The target is a transcriptional regulator's HTH rrf2-type DNA-binding domain: MSTSSRFAVAVHILTLLASSAEPLPSSLIAGSVGTNPALIRRLVGQLAEAGLVATTMGSTGGATLARPAASITLLEVFRVVETTALIALHQSAPNPACLVGREITGALRKVADRAQAAMDETLAGITIASMLADVERGSQRRKR

Our starting design is an 82-residue minibinder: GDAAVRAALRALARQYEGSANPELRLLARRARSHNRLIDQLLAQGPSAEDRRELISARRRIFRSYERQLRRVAREERRRGGR

Here is the predicted structure of the unmutated complex.
């Protein structure tokens, strides 16, 4: 399974937007994330298509949250930016003449489904609002 | 110009970062964080287009935080009064 930072970057984008009432331009968002503006524009586009972000054009242009930060779960964000299963199964059918080959995919699917359900439950319990609160609470403790 | 907005946003953050009201402190911290990030990005020598965007964003961010801080501070006076 190839691992992507798209989810982490998307959560970072949404959390940053939650901290501001004003549209934030791609250059500012990219600077916060530490990545290039082209990737940010692409992810913002995906988030906007999914109804999580609103974009405005022109000199006052940029991105804002389209929905309250408290209504956006990390599970929803994950589903928007990730299209592959947590655990990828065999791309080709194993050899059916072998007992293990014949049965392994079904057995692994059950394991993968349980792992996916556990991850989904965890992510469904976390919102962009709670992410922002955690980030800001951590920053306050560090200054004490 | 941008230098004036930068200084005004810094002063606004300093005014409230020591407040007893946690909401005012939070807003002040956000204001300072955005101001510093924009400074960092402008120092990197961005394209003319990106520079214009960052400067414009700082102006909007300043006005927004000014409004938010005034509103919260006024609400605090109302709750502390009668």
């Amino acid at each position: 399974m190839s691992t992507s930072s798209r989810f982490a970057v998307a959560v970072h984008i949404l959390t940053l937007l939650a901290s501001s009432a004003e549209p934030l331009p791609s250059s500012l968002i990219a600077g916060s994330v530490g990545t290039n503006p082209a990737l940010i524009r692409r992810l913002v586009g995906q988030l906007a298509e999914a109804g999580l972000v609103a974009t405005t054009m022109g000199s006052t242009g940029g991105a804002t949250l389209a929905r309250p930060a408290a209504s956006i779960t990390l599970l929803e964000v994950f589903r928007v930016v990730e299209t592959t299963a947590l655990i990828a199964l065999h791309q080709s059918a194993p050899n059916p003449a072998c007992l293990v080959g014949r049965e392994i995919t079904g057995a692994l699917r059950k394991v993968a489904d349980r792992a996916q359900a556990a991850m989904d439950e965890t992510l469904a319990g976390i919102t962009i609002a709670s992410m922002l609160a955690d980030v800001e609470r951590g920053s306050q403790r560090r200054k004490r | 110009g941008d230098a004036a907005v930068r200084a005004a946003l810094r002063a606004l953050a300093r005014q409230y970062e020591g407040s007893a009201n946690p909401e005012l402190r939070l807003l002040a911290r956000r204001a300072r964080s955005h101001n510093r990030l924009i400074d960092q990005l402008l120092a990197q020598g961005p394209s003319a287009e990106d520079r214009r965007e960052l400067i414009s964003a700082r102006r909007r961010i300043f006005r927004s935080y000014e409004r938010q801080l005034r509103r919260v501070a006024r609400e605090e006076r109302r709750r502390g009064g009668r």

The binder lays its second and third helices across the target's L28 and the neighbouring loop from S20 to P25, which carries the acidic E22. Around these lie the target's L16, S19, S27, G31, S32, T60 and E136. No experiment stands behind the structures or binding outcomes here; all are predictions. We compare each candidate with the best design so far, which we call the template.

## Candidate 1

We begin with L26H, L41T, L54Y and R60Q. On the target, the first leucine touches E136, the other two touch L28, and the arginine hydrogen-bonds to the backbone of P23. The predicted effect on binding is a large reduction. No reliable complex emerges, so we cannot single out a cause.

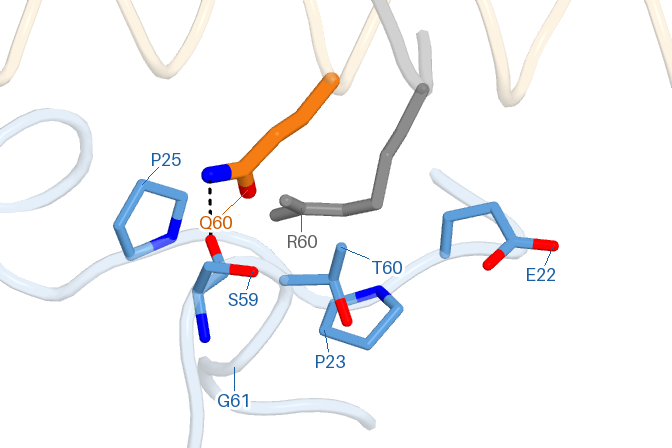
R60Q beside the target's E22, P23 and T60, with the old side chain gray, the new one orange and target residues blue. Dashes in these pictures mark polar contacts in a single prediction; the discussion ignores those that don't recur across predictions.

## Candidate 2

I61L alters a helix 3 residue that grazes the target's E22, L24 and L28. Think of it as neutral for predicted binding, so the template stays. Leucine settles against E22, but such a conservative swap apparently adds little.

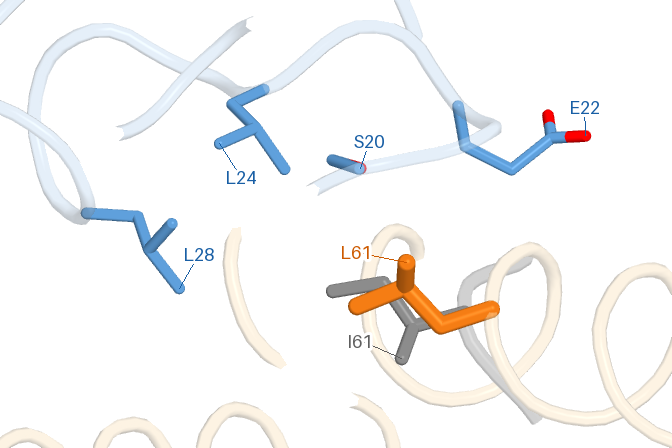
I61L near the target's E22, L24 and L28.

## Candidate 3

Now we pair H34F with S56D. The histidine, on helix 2, only brushes the target's L16, S19 and S20, and the serine brushes its S59. This variant is predicted to bind more tightly and becomes the template.

Phenylalanine reaches the target's L16, S20, L24 and L28, while aspartate remains at the margin. An aromatic ring among leucines is a plausible explanation, though neither change is tested alone.

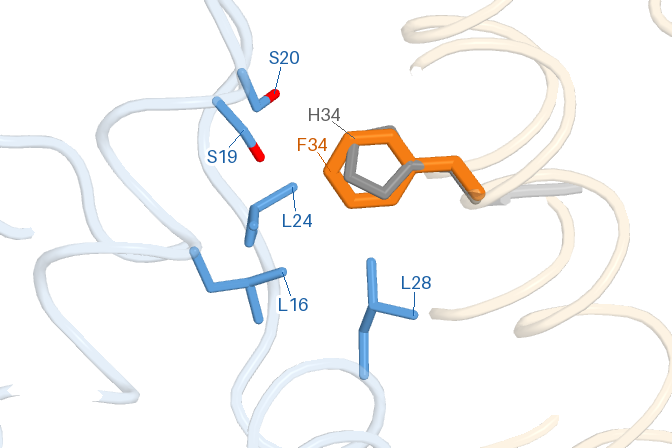
H34F among the target's L16, S20, L24 and L28.

## Candidate 4

D50E and R71E both fall on helix 3, where D50 touches the target's S27 and R71 has no lasting partner. When you put them in, computed affinity holds, and we keep the template. The longer acid still meets S27, and position 71 remains out of contact.

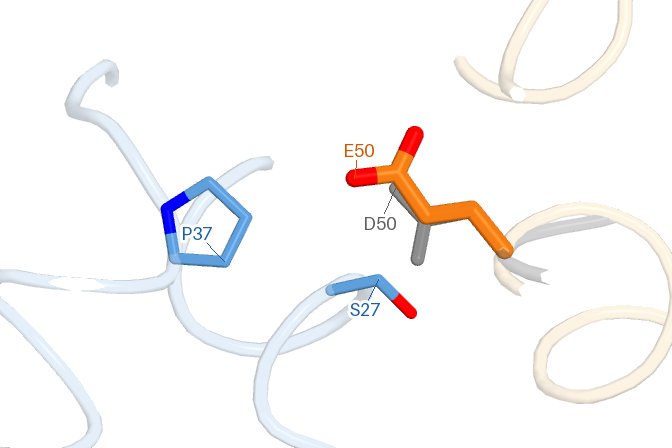
D50E with the target's S27 and P37.

## Candidate 5

Next come R29Y, R32W, L37K and A57G. The arginines touch the target's Q140 and R144, the leucine its L28 and S32, and the alanine its P25. The predicted consequence is greatly weakened binding, with no trustworthy arrangement to inspect. A charge beside L28 or a helix-loosening glycine could contribute.

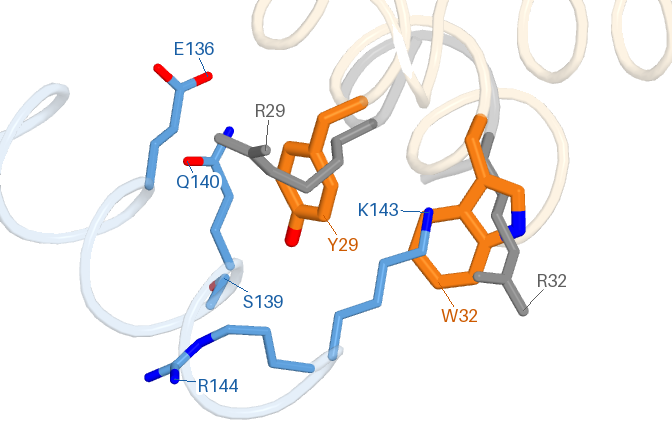
R29Y and R32W near the target's Q140, K143 and R144.

## Candidate 6

E53K reverses a charge on helix 3, where glutamate rests on the target's P25 and hydrogen-bonds to its S27. The change is expected to leave the binder less able to bind. Lysine keeps the proline contact but loses the hydrogen bond, probably because it cannot accept one from the serine hydroxyl.

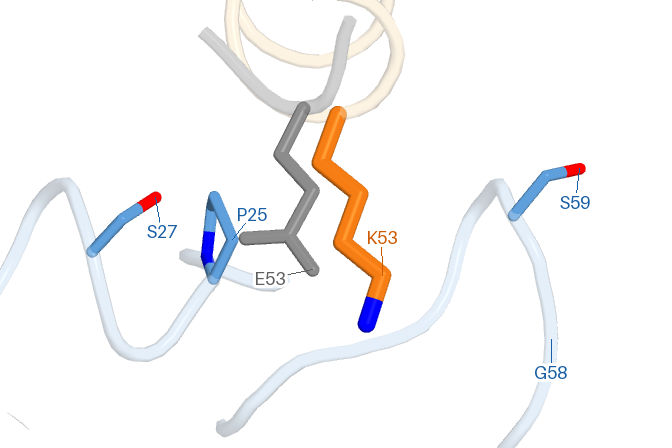
E53K beside the target's P25 and S27.

## Candidate 7

L41V shortens a helix 2 side chain lying against the target's L28 and G31. Judged against the template, the predicted effect on binding is an improvement, and we carry it forward.

Valine hardly reaches the target. Elsewhere, the binder's I38 gains contact with target L28 as F34 loses it, R60 forms a salt bridge with target E22, and E53 gives up its hydrogen bond. Perhaps the smaller residue lets the helices settle differently.

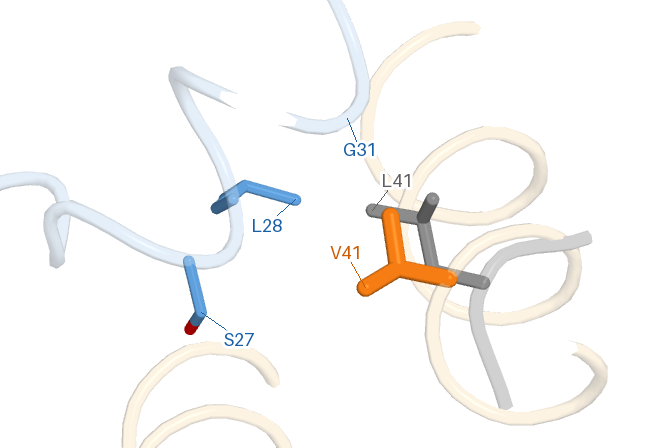
L41V opposite the target's S27, L28 and G31.

## Candidate 8

L54F enlarges a helix 3 residue resting on the target's L28. Think of this as a downgrade to modelled binding. The ring touches both S27 and L28, and E53 recovers its hydrogen bond, but the binder's D50 and A57 lose their contacts. The extra bulk may displace these neighbours.

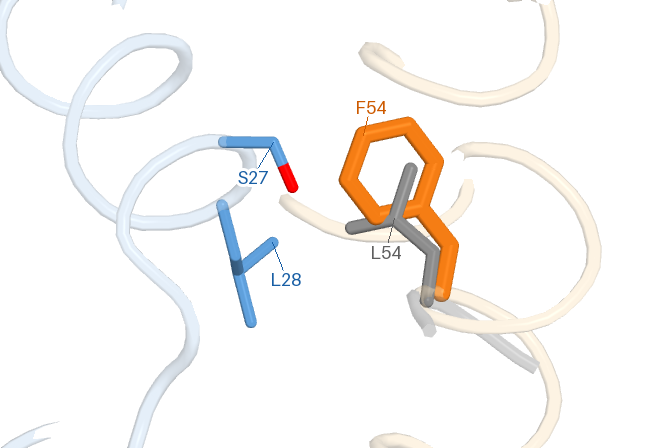
L54F with the target's S27 and L28.

## Candidate 9

Consider R29L, E53G, A57Y and I61K. The arginine touches the target's Q140, the glutamate and alanine share its P25, and the isoleucine skims its E22 and L24. This variant is predicted to bind far less tightly.

Tyrosine spreads across the target's loop, and both it and lysine hydrogen-bond to S20. Meanwhile, glycine scarcely meets P25, and the binder's Y65 loses its hydrogen bond to target S19. Crowding or a less stable helix might outweigh the added contacts.

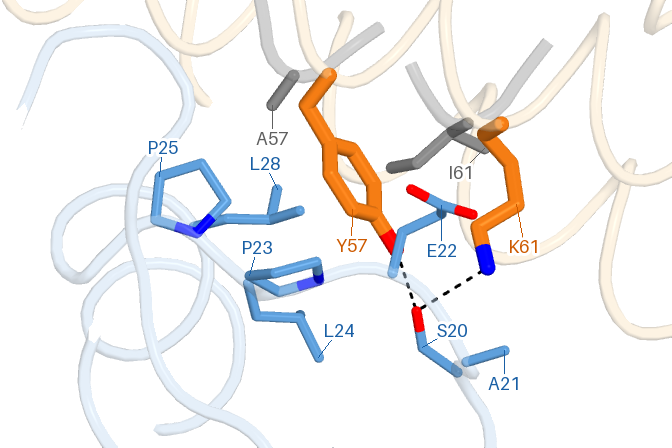
A57Y and I61K along the target's S20 to P25 loop.

## Candidate 10

D50S, L54R, I61V and S64T run along helix 3. The first two positions touch the target's S27 and L28, respectively, and the others lie by its E22. When you introduce them, predicted affinity falls sharply. The binder has no dependable placement, though arginine facing the hydrophobic L28 is a reasonable suspect.

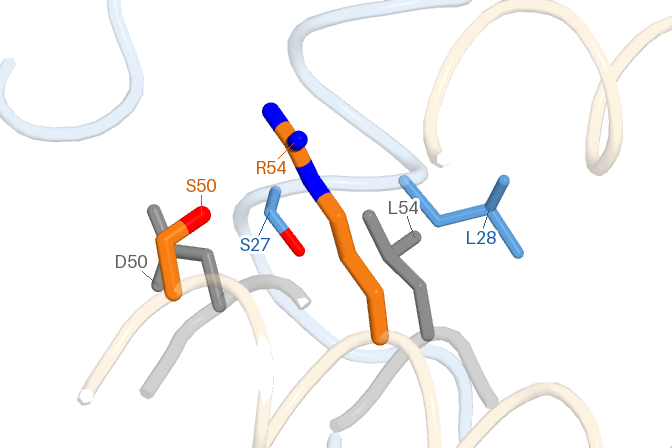
L54R and D50S, laid onto the earlier design's pose, near the target's S27 and L28.

## Candidate 11

Here the binder receives L24Y, F34H, D39E and F62Y. Only F34 has steady target contacts, with L16, S19, S20 and L24. The computed consequence is preserved binding, and the template stays.

Histidine gives up the leucines but hydrogen-bonds to S19, which may compensate. That should make us cautious about crediting phenylalanine alone in candidate 3.

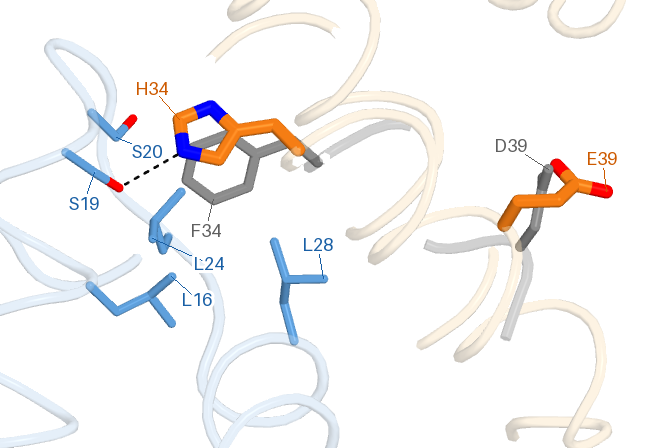
F34H and D39E, with the target's L16, S19, S20 and L24.

## Candidate 12

Take R36E, D50Y, L54T and R60Y. R36 has no steady partner, D50 and L54 touch the target's S27 and L28, and R60 engages its E22, P23 and T60. The variant is expected to be much less able to bind.

Y50 hydrogen-bonds to the target's R41, and T54 to its S27. However, position 54 leaves L28, and position 60 loses both its salt bridge and its backbone hydrogen bond. Those losses probably outweigh the gains.

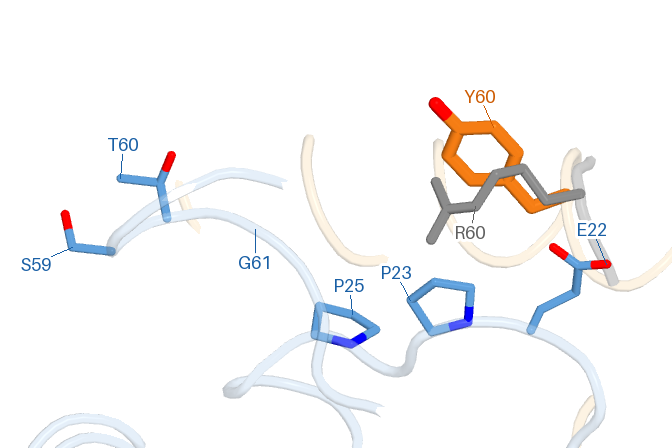
R60Y near the target's E22, P23 and T60.

## Candidate 13

Among R36E, Q40N, V41L and R70A, only the valine starts with even light contact, at the target's S27, L28 and G31. The predicted effect on binding is a reduction. Leucine meets G31 and the binder's E53 regains its hydrogen bond, but R60 loses its salt bridge. This mirrors candidate 7, pointing toward position 41.

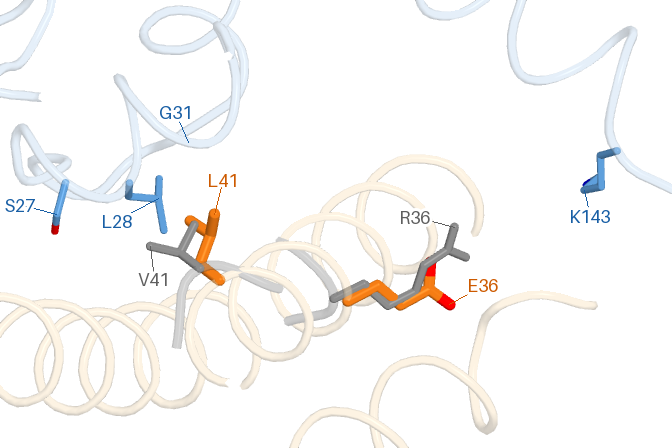
V41L and R36E, with the target's S27, L28, G31 and K143.

## Candidate 14

Now we try R30I and I61M. The arginine touches the target's S19 and forms a salt bridge with its E136, while the isoleucine grazes its E22 and L24. Think of the pair as a downgrade to predicted binding.

Methionine lies against E22, but the E136 bridge disappears, as does one between binder R67 and target E22. Lost charge pairing is a likely cause.

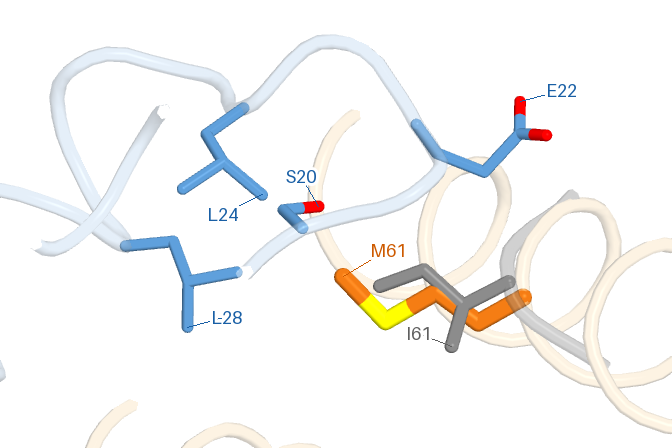
I61M beside the target's S20, E22 and L24.

## Candidate 15

This candidate combines L26R, R29N, I61L and Y65F. On the target, the leucine touches E136, the arginine touches Q140, the isoleucine skims E22 and L24, and the tyrosine hydrogen-bonds to the backbone of S19. The variant is predicted to bind more tightly, and all four changes enter the template.

R26 rests against target E136, L61 against E22, and L37 now reaches target G31. The Q140 contact and the tyrosine's hydrogen bond vanish. Positive charge near E136 may help, although R26 forms no salt bridge. I61L was neutral earlier, and the contacts do not settle the credit.

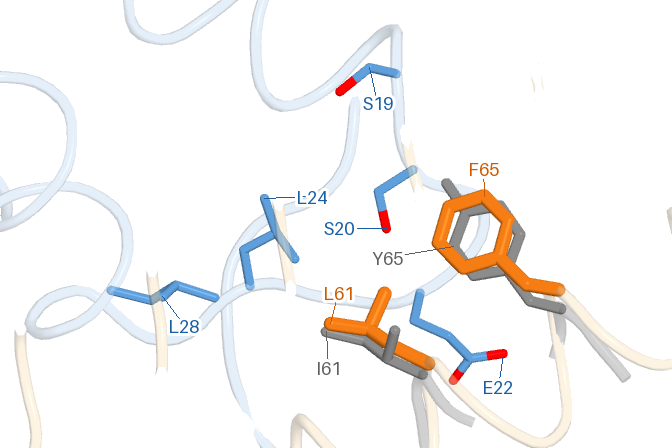
I61L and Y65F near the target's S19, S20 and E22.

## Candidate 16

We turn to F34L, Q40R, L61F and F65Y. F34 covers the target's L16, L24 and L28, Q40 has no steady partner, L61 meets target E22, and F65 brushes target S19. When you make these changes, modelled affinity falls steeply, leaving no credible complex. Moving aromatic bulk from position 34 to 61 may spoil the fit.

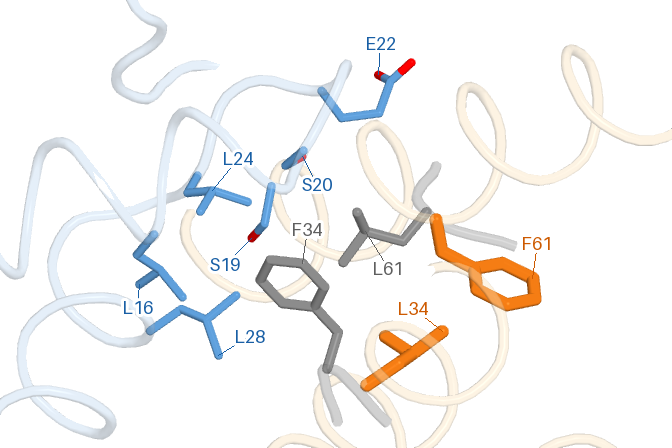
F34L and L61F, laid onto the earlier design's pose, with the target's L16, E22, L24 and L28.

## What the target wants

The best design is candidate 15, predicted to bind far better than the start. It carries L26R, R29N, H34F, L41V, S56D, I61L and Y65F.

Here is its sequence: GDAAVRAALRALARQYEGSANPELRRLANRARSFNRLIDQVLAQGPSAEDRRELIDARRRLFRSFERQLRRVAREERRRGGR

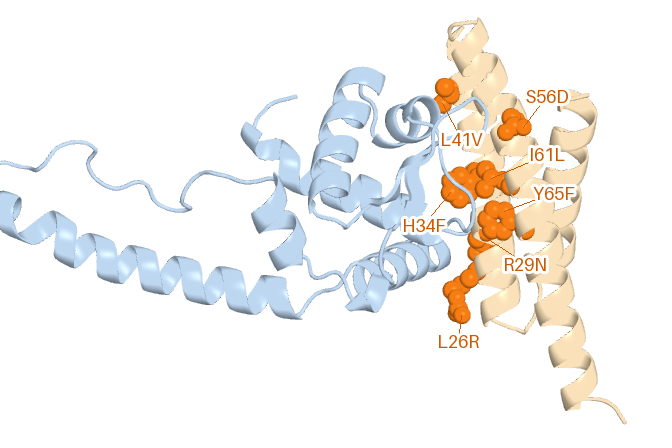
The whole final complex, with the target pale blue, the binder pale orange and side chains that differ from the start as orange spheres.

The predictions favor a hydrophobic centre, with the binder's F34, L37, I38 and L54 gathered around the target's L28, although histidine at 34 is tolerated in one combination. Size matters here: valine outperforms leucine at 41, and leucine outperforms phenylalanine at 54.

Around that centre, they favor arginines at 30 and 60 to pair with the target's E136 and E22, and glutamate over lysine at 53, beside its P25. On the weaker evidence of combined changes, they favor keeping alanine at 57 and avoiding charged or polar residues at 37 and 54, glycines along the contact face of helix 3, and new contacts bought at the cost of those two salt bridges.